# Swapping residues in a nanobody against a Pseudomonas DUF2158 protein

The target is a DUF2158 domain-containing protein from Pseudomonas.

Target sequence: MAEFLEGQVVRLKSGGPDMVIYDQGPIEVGGFVIGTTVKRGTLNHDIVLCEWMDGAKRVRDKFKKSVLVHLEQ

Starting nanobody, numbered sequentially rather than by an antibody scheme: QVQLQESGGGLVAAGGSLRLSCAASGNTDDIDITGWYRQAPGKERELVASINSNGDTGYADSVKGRFTISRDNAKNTVYLAMASLKPEDTAVYYCAARLAFSESPSGYGAGDYKYWGQGTQVTVSS

Backbone model:
């Protein structure tokens, strides 16, 4: 199993931009707020938070480890 | 990819009940939250109920105590049981799904409801 650690450069196996692993996890998923109700999510160990540039804007999103590949240098 | 199909809408008298269904197909294991939205004519779409993969539920204040969201994992179907219906509940009801992660680095991130059904009309007569 490949390790995905903070600071590593990755991309999707399907293509797309180079991204940096910002948070190696585990990542909280499934939390929500509706009206006065607040529900916490649970930790997911198969997901990392990645950061990349979309033009001049820094963007972050969660991706499954299984769809990422390392960009070695 | 996830496809959603609503059913169970119709015309009902005030005080009556209906149960809506949202059948999901495709990569349904990737859904972390399913929600029911509604949109009345001339109004903005509003979230009325949510259920996550853990079975936690939540409701908008306007429907608490009257609506119940539930899920049958064997059928990949989420339900909205609506009781004590009022004319103000008249709307098109939409099922929507959010994934736990992004499928691509697009304008949609995790936490966005990416998948939507076509809607089902609920009309409550006074």
């Amino acid at each position: 199993m490949a390790e995905f650690l903070e600071g590593q450069v990755v991309r999707l196996k399907s293509g797309g931009p180079d991204m940096v692993i910002y948070d190696q996890g585990p990542i909280e998923v499934g939390g929500f707020v509706i009206g006065t109700t607040v529900k916490r999510g649970t930790l997911n160990h198969d997901i990392v938070l990645c950061e990349w540039m979309d033009g001049a804007k820094r963007v972050r999103d969660k991706f499954k480890k299984s769809v990422l590949v390392h960009l070695e240098q | 990819q996830v496809q959603l199909q609503e059913s169970g809408g119709g015309l009902v008298a005030a005080g009556g009940s209906l149960r809506l269904s949202c059948a999901a197909s495709g990569n349904t294991d990737d859904i972390d939250i399913t929600g029911w939205y509604r949109q009345a004519p001339g109004k903005e779409r509003e979230l009325v109920a949510s259920i996550n993969s853990n079975g936690d539920t939540g409701y908008a204040d306007s429907v608490k105590g009257r609506f119940t969201i539930s899920r049958d994992n064997a059928k990949n179907t989420v339900y909205l049981a609506m009781a004590s219906l009022k004319p103000e509940d008249t709307a098109v009801y939409y099922c929507a799904a959010r994934l736990a992660f992004s499928e691509s680095p697009s304008g949609y991130g995790a936490g966005d409801y990416k998948y939507w059904g076509q809607g089902t009309q609920v009309t409550v007569s006074s």

All structures and binding changes here are a model's predictions for each variant's interface, not measurements.

## 1. A110V

In the nanobody's CDR3 loop, A110 rests against target K62 and makes a backbone hydrogen bond to target D61. With valine, computed binding holds steady, and the starting design remains the parent. V110 only grazes D61, so the contacts don't explain the tolerance.

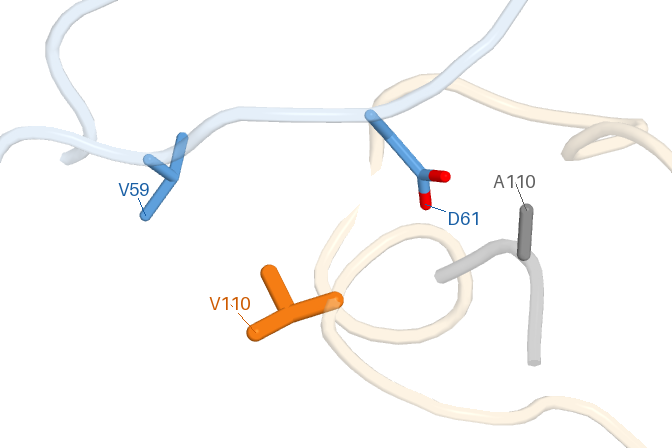
A110V near target V59 and D61, with the old side chain gray, the new one orange and target residues blue. Here and below, any dashes link polar atoms that lie close in one sampled model; only those that persist from model to model count as bonds in the text.

## 2. G58S

G58, in CDR2, lightly touches target F32, I34 and T37. The serine variant is a poorer predicted binder and is dropped. It has no reliable pose, but there may be little room here for a side chain.

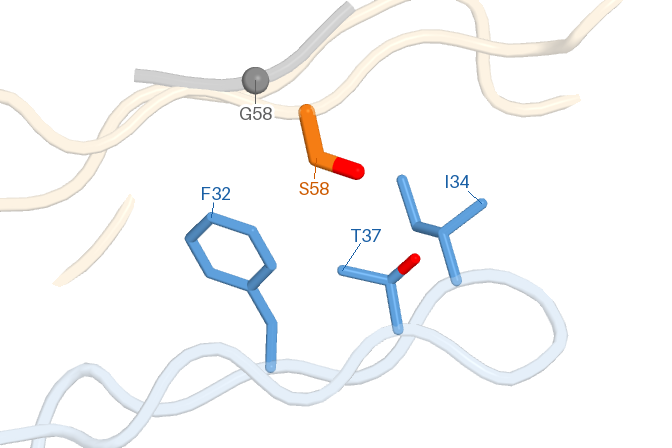
G58S beside target F32, I34 and T37.

## 3. S104G and P105G

In CDR3, S104 skims target L12 and F63, while P105 sits against target L12, P17 and W52. Computed binding hardly moves, so the parent stays. G105 trades the proline's packing for a backbone hydrogen bond to target S14, which may compensate.

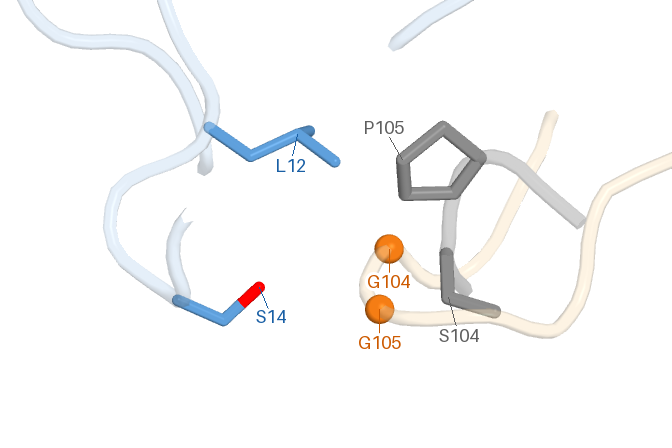
S104G and P105G with target L12 and S14.

## 4. F101L and S102I

Nanobody F101 nestles among target I47, K62, F63 and K64. Its neighbor S102 hydrogen-bonds to target D61, contacts F63 and pairs backbones with K62. Computed binding falls sharply, and both swaps are discarded. The variant cannot be placed with confidence. Leucine may underfill the aromatic ring's space, or branched isoleucine may crowd the backbone pairing.

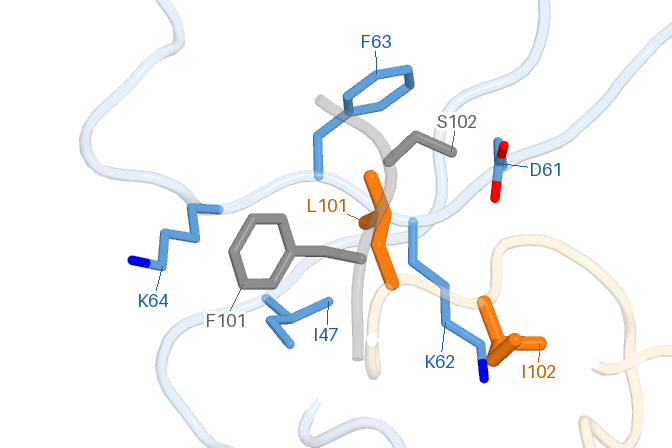
F101L and S102I among target I47 and D61 through K64.

## 5. S104T and G109S

Nanobody S104 brushes target L12 and F63, and G109 brushes target D61. The variant ties with the parent in computed binding and is not kept. T104 remains peripheral and S109 finds no lasting partner, which probably explains the tie.

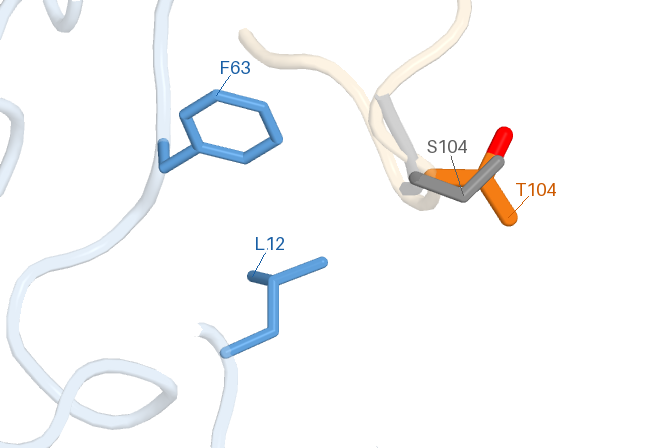
S104T near target L12 and F63.

## 6. S102A and A110S

Both nanobody residues hydrogen-bond to target D61, S102 through its side chain and A110 through its backbone. This variant is a better predicted binder and becomes the parent.

A102 loses the hydroxyl's bond but keeps its packing and its backbone pairing with target K62. S110 retains alanine's contacts and adds a side-chain hydrogen bond to D61. The acid may be easier to reach from position 110, although neither swap can be credited alone.

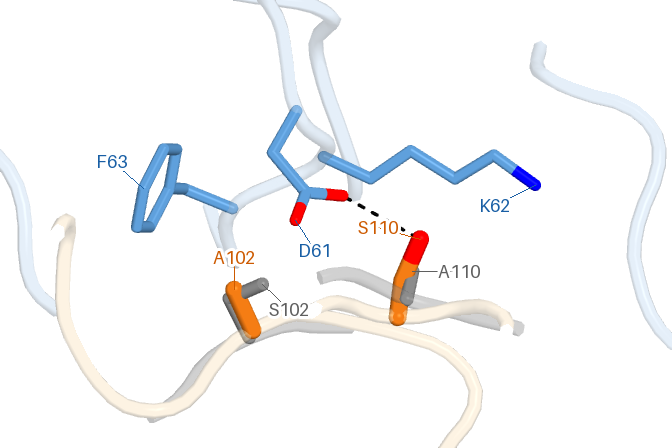
S102A and A110S with target D61, K62 and F63.

## 7. N54D

CDR2's N54 hydrogen-bonds to target T42. Aspartate leaves computed binding about level, so asparagine stays. The similarly shaped D54 also bonds to T42, suggesting that either an amide or an acid serves.

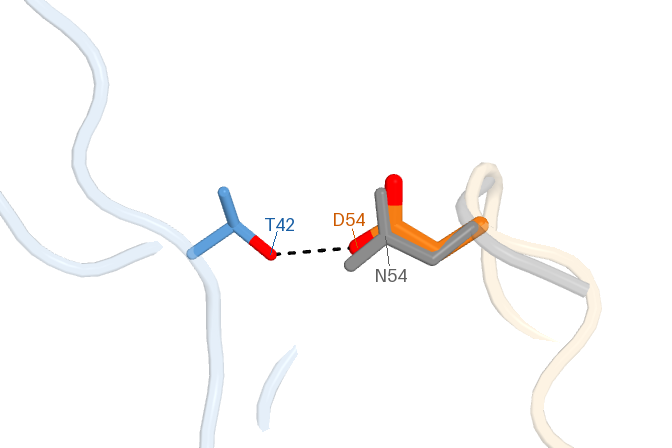
N54D beside target T42.

## 8. D32V and R98T

D32 in CDR1 and R98 in CDR3 hydrogen-bond to the target backbone at G30 and G31, respectively. The result is a far poorer predicted binder, which is set aside. No dependable pose emerges. Valine's side chain cannot hydrogen-bond and threonine lacks arginine's reach, so the hold on this glycine turn may loosen.

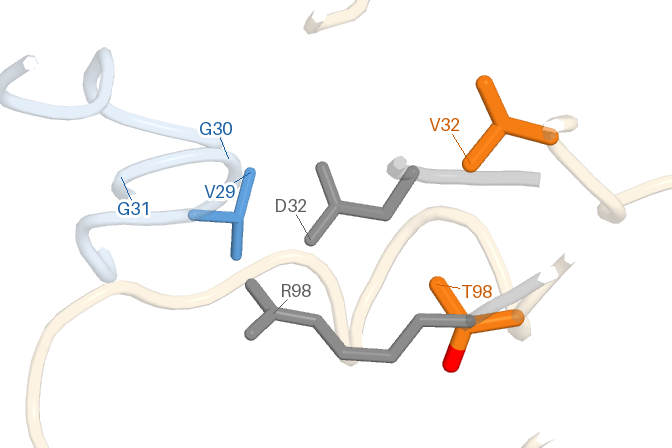
D32V and R98T near target V29, G30 and G31.

## 9. D32F and Y59R

Nanobody D32 bonds to target G30, while CDR2's Y59 just reaches target I34, G35 and T37. Computed binding goes down, and the parent stands.

F32 of the nanobody leans on target V29 without the G30 bond, and R59 grazes target I34. Nanobody I33 also loses its packing with target F32, and R98 its bond to target G31. Disturbing the turn is a plausible cause, though the new positive charge could contribute.

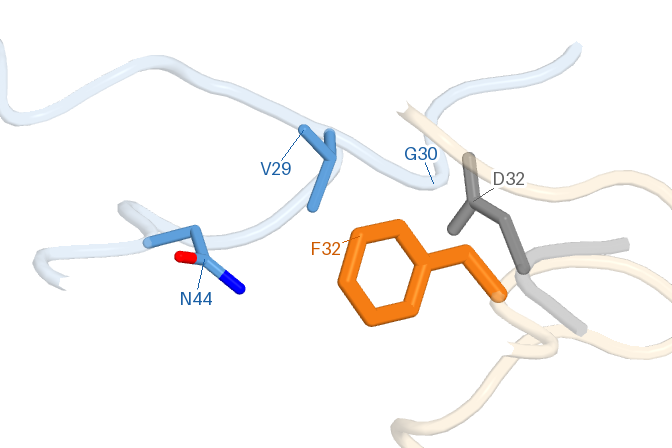
D32F with target V29, G30 and N44.

## 10. S104T

Nanobody S104 still sits at the fringe of target L12 and F63. On its own, threonine makes no real difference to computed binding and is not adopted. It has the same faint contacts, so its extra methyl group apparently adds little.

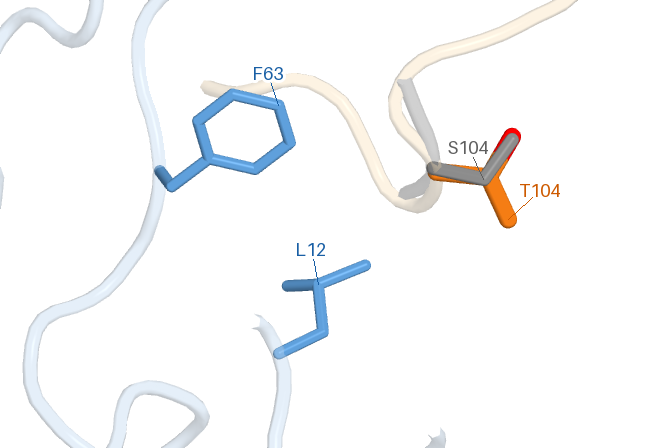
S104T beside target L12 and F63.

## 11. G58Y and S110A

Nanobody G58 lies near target F32, I34 and T37, and S110 bonds to target D61 while touching K62. Computed binding drops steeply, so neither swap survives. The pose is uncertain. Tyrosine may crowd a spot where even serine was unfavorable, while alanine removes the hydroxyl that reached D61.

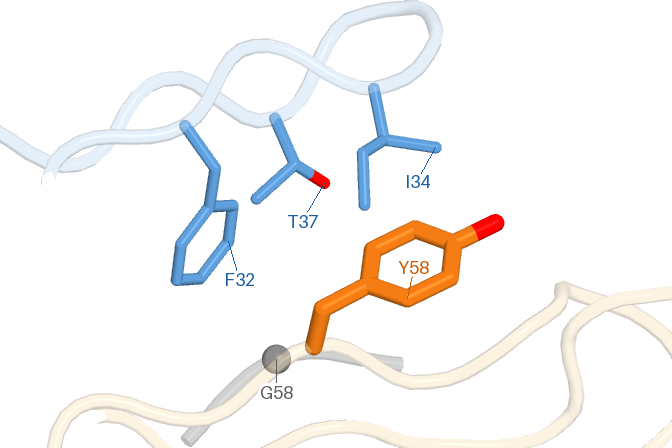
G58Y with target F32, I34 and T37.

## 12. R98Y and F101I

Nanobody R98 bonds to target G31, and F101 lies against target I47 and K62 through K64. The variant is a much poorer predicted binder and is dropped. It yields no trustworthy pose. Both variants lacking the F101 ring fare badly, hinting that it matters, but each carries a second swap.

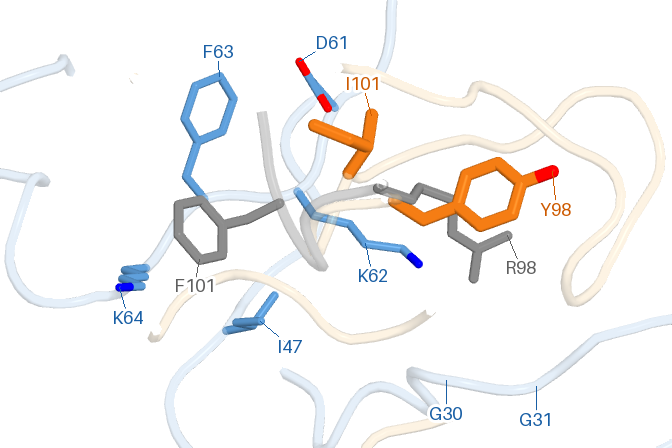
R98Y and F101I with target G30, G31, I47 and D61 through K64.

## 13. N52L and G58R

In CDR2, N52 bonds to the backbone of target G30 and contacts target F32, which G58 also skims. Computed binding goes far down, leaving the parent in place. Without a credible pose, the reasons are guesses: leucine gives up a polar group, and arginine may be too large for position 58.

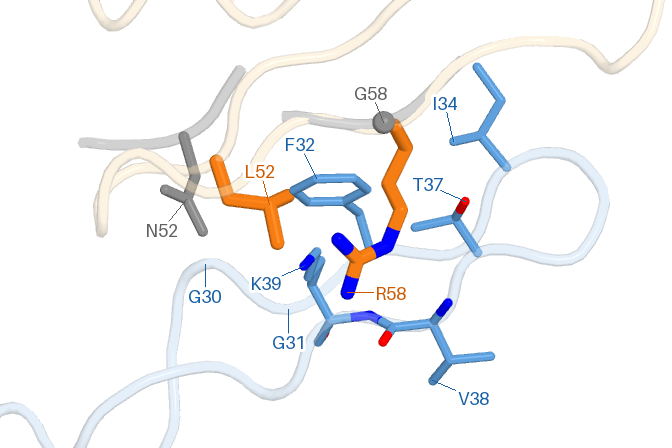
N52L and G58R near target G30, F32, I34 and T37.

## 14. N52R and Y59F

Nanobody N52 engages target G30 and F32, while Y59 brushes target I34, G35 and T37. Predicted binding is essentially unchanged, and so the parent stays.

R52 keeps asparagine's contacts and adds a bond to the backbone of target R40, but nanobody I33 loses its packing with G30. These changes may cancel. F59 touches the same residues as tyrosine did.

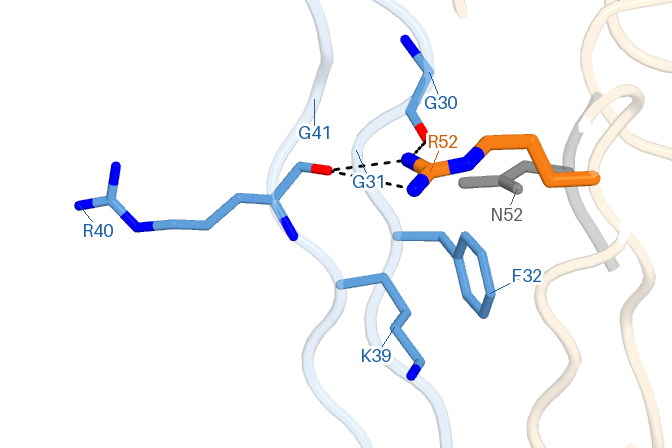
N52R with target G30, F32, K39 and R40.

## 15. Y59E and G109S

Both nanobody residues make only glancing contacts, Y59 with target I34, G35 and T37, and G109 with target D61. Computed binding goes up, making this the new parent.

E59 and S109 still hardly meet the target. However, framework A60 now settles against target I34, while nanobody R98 loses its bond to target G31. A small shift toward I34 may be the benefit. G109S was part of a neutral pair earlier, which points toward Y59E without isolating it.

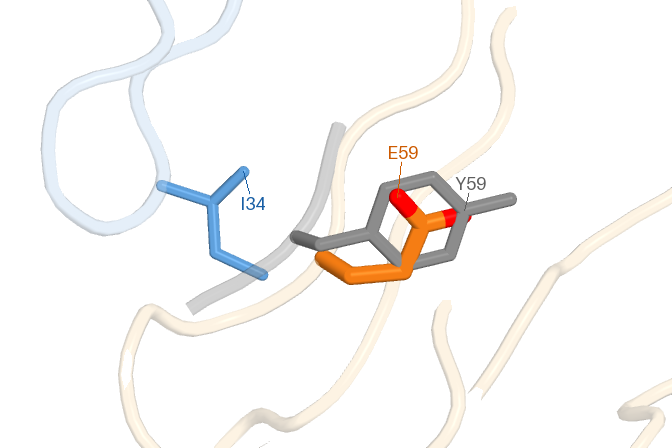
Y59E beside target I34.

## 16. G58Y and S104N

Nanobody G58 grazes target F32, I34 and T37, and S104 grazes target L12 and F63. This is a far poorer predicted binder, and it is discarded.

Y58 presses against glycine's former neighbors, N104 stays peripheral, and R98 regains its bond to target G31. But nanobody S50, A60 and K64 lose their contacts with target F32, I34 and T37, respectively. The ring probably wedges the surfaces apart, consistent with the decline in every variant that replaces G58.

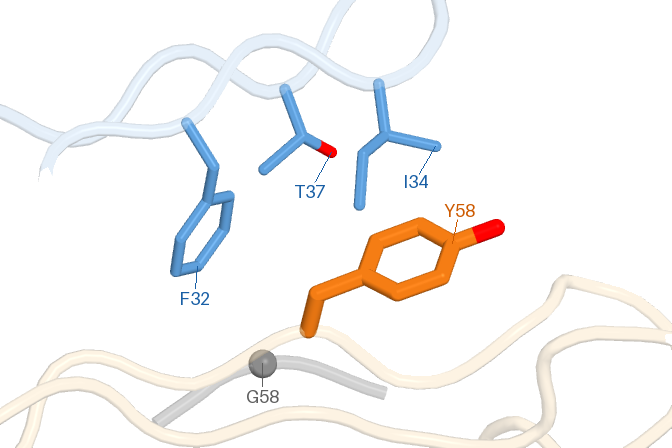
G58Y among target F32, I34 and T37.

## 17. A100K

CDR3's A100 rests on target V29. Lysine gives a better predicted binder and is carried forward.

K100 only brushes target V29, N44, I47 and K62. Elsewhere, hydrogen bonds return between nanobody N54 and target T42, and between nanobody R98 and target G31. The gain may come indirectly from how the loops sit, since lysine's own contacts explain little.

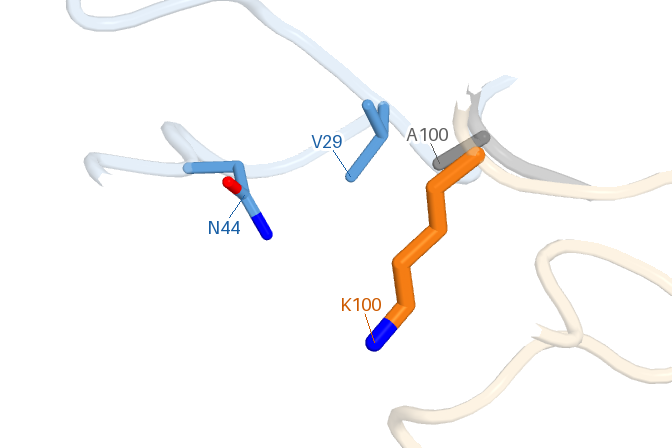
A100K near target V29 and N44.

## 18. I33V

In CDR1, I33 lies against target G30 and F32. The valine variant is a comparable predicted binder, so isoleucine remains. V33 keeps both contacts, which seems sufficient even though nanobody N54 and D61 lose their bonds to target T42 and T36.

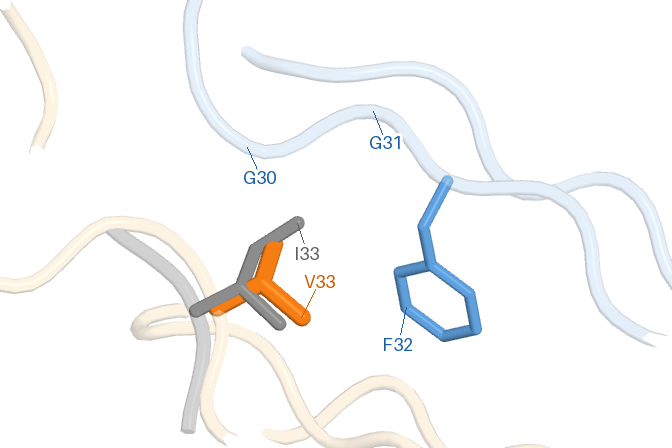
I33V with target G30, G31 and F32.

## 19. S110G

Nanobody S110 holds target D61 through both backbone and side chain, and touches target K62. Computed binding plunges with glycine, so serine stays.

Only the backbone bond remains. Lost contacts may not be the whole story, because valine was tolerated in an earlier parent with little contact. Glycine may also make this part of CDR3 too flexible.

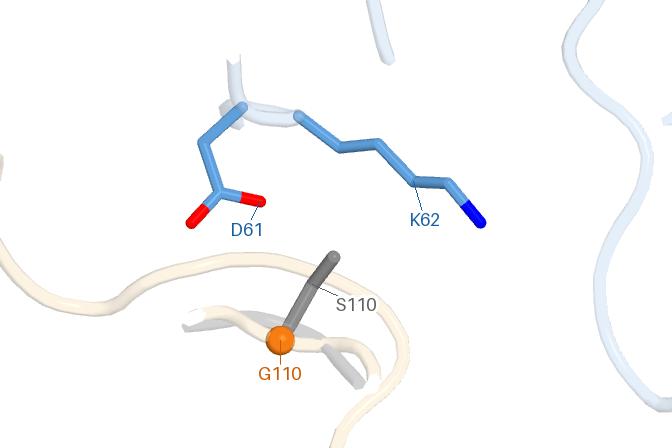
S110G beside target D61 and K62.

## The resulting design

The best design is variant 17, which carries Y59E, A100K, S102A, G109S and A110S. It is a far better predicted binder than the start, with a confidently modelled interface.

Final sequence: QVQLQESGGGLVAAGGSLRLSCAASGNTDDIDITGWYRQAPGKERELVASINSNGDTGEADSVKGRFTISRDNAKNTVYLAMASLKPEDTAVYYCAARLKFAESPSGYSSGDYKYWGQGTQVTVSS

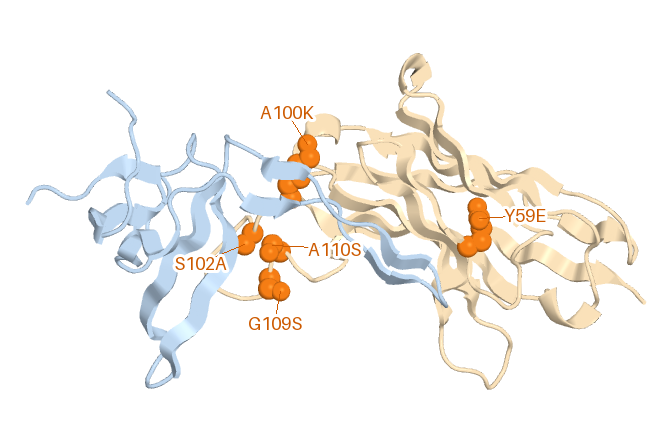
The final complex, with the target pale blue, the nanobody pale orange and side chains that differ from the start as orange spheres.

## What this target wants

Along the target strand from D61 to K64, the predictions favor a closely fitted CDR3: aromatic F101, a small residue at 102 that pairs backbones with target K62, and serine at 110 to bond with target D61. In CDR1, acidic D30 forms a salt bridge with target K64.

Around target G30 through F32, they favor side chains that can hydrogen-bond to backbone at nanobody positions 32, 52 and 98, an aliphatic residue at 33, and lysine over alanine at 100. Near target I34, they favor glycine at nanobody position 58, with framework L47 and A60 packing alongside. Glutamate at 59 is favored together with serine at 109, while positions 54, 104 and 105 tolerate the swaps tried.

The predictions argue most directly against a side chain at 58 or glycine at 110. Replacing nanobody D32, R98 or F101 also looks risky, although that evidence comes only from paired swaps.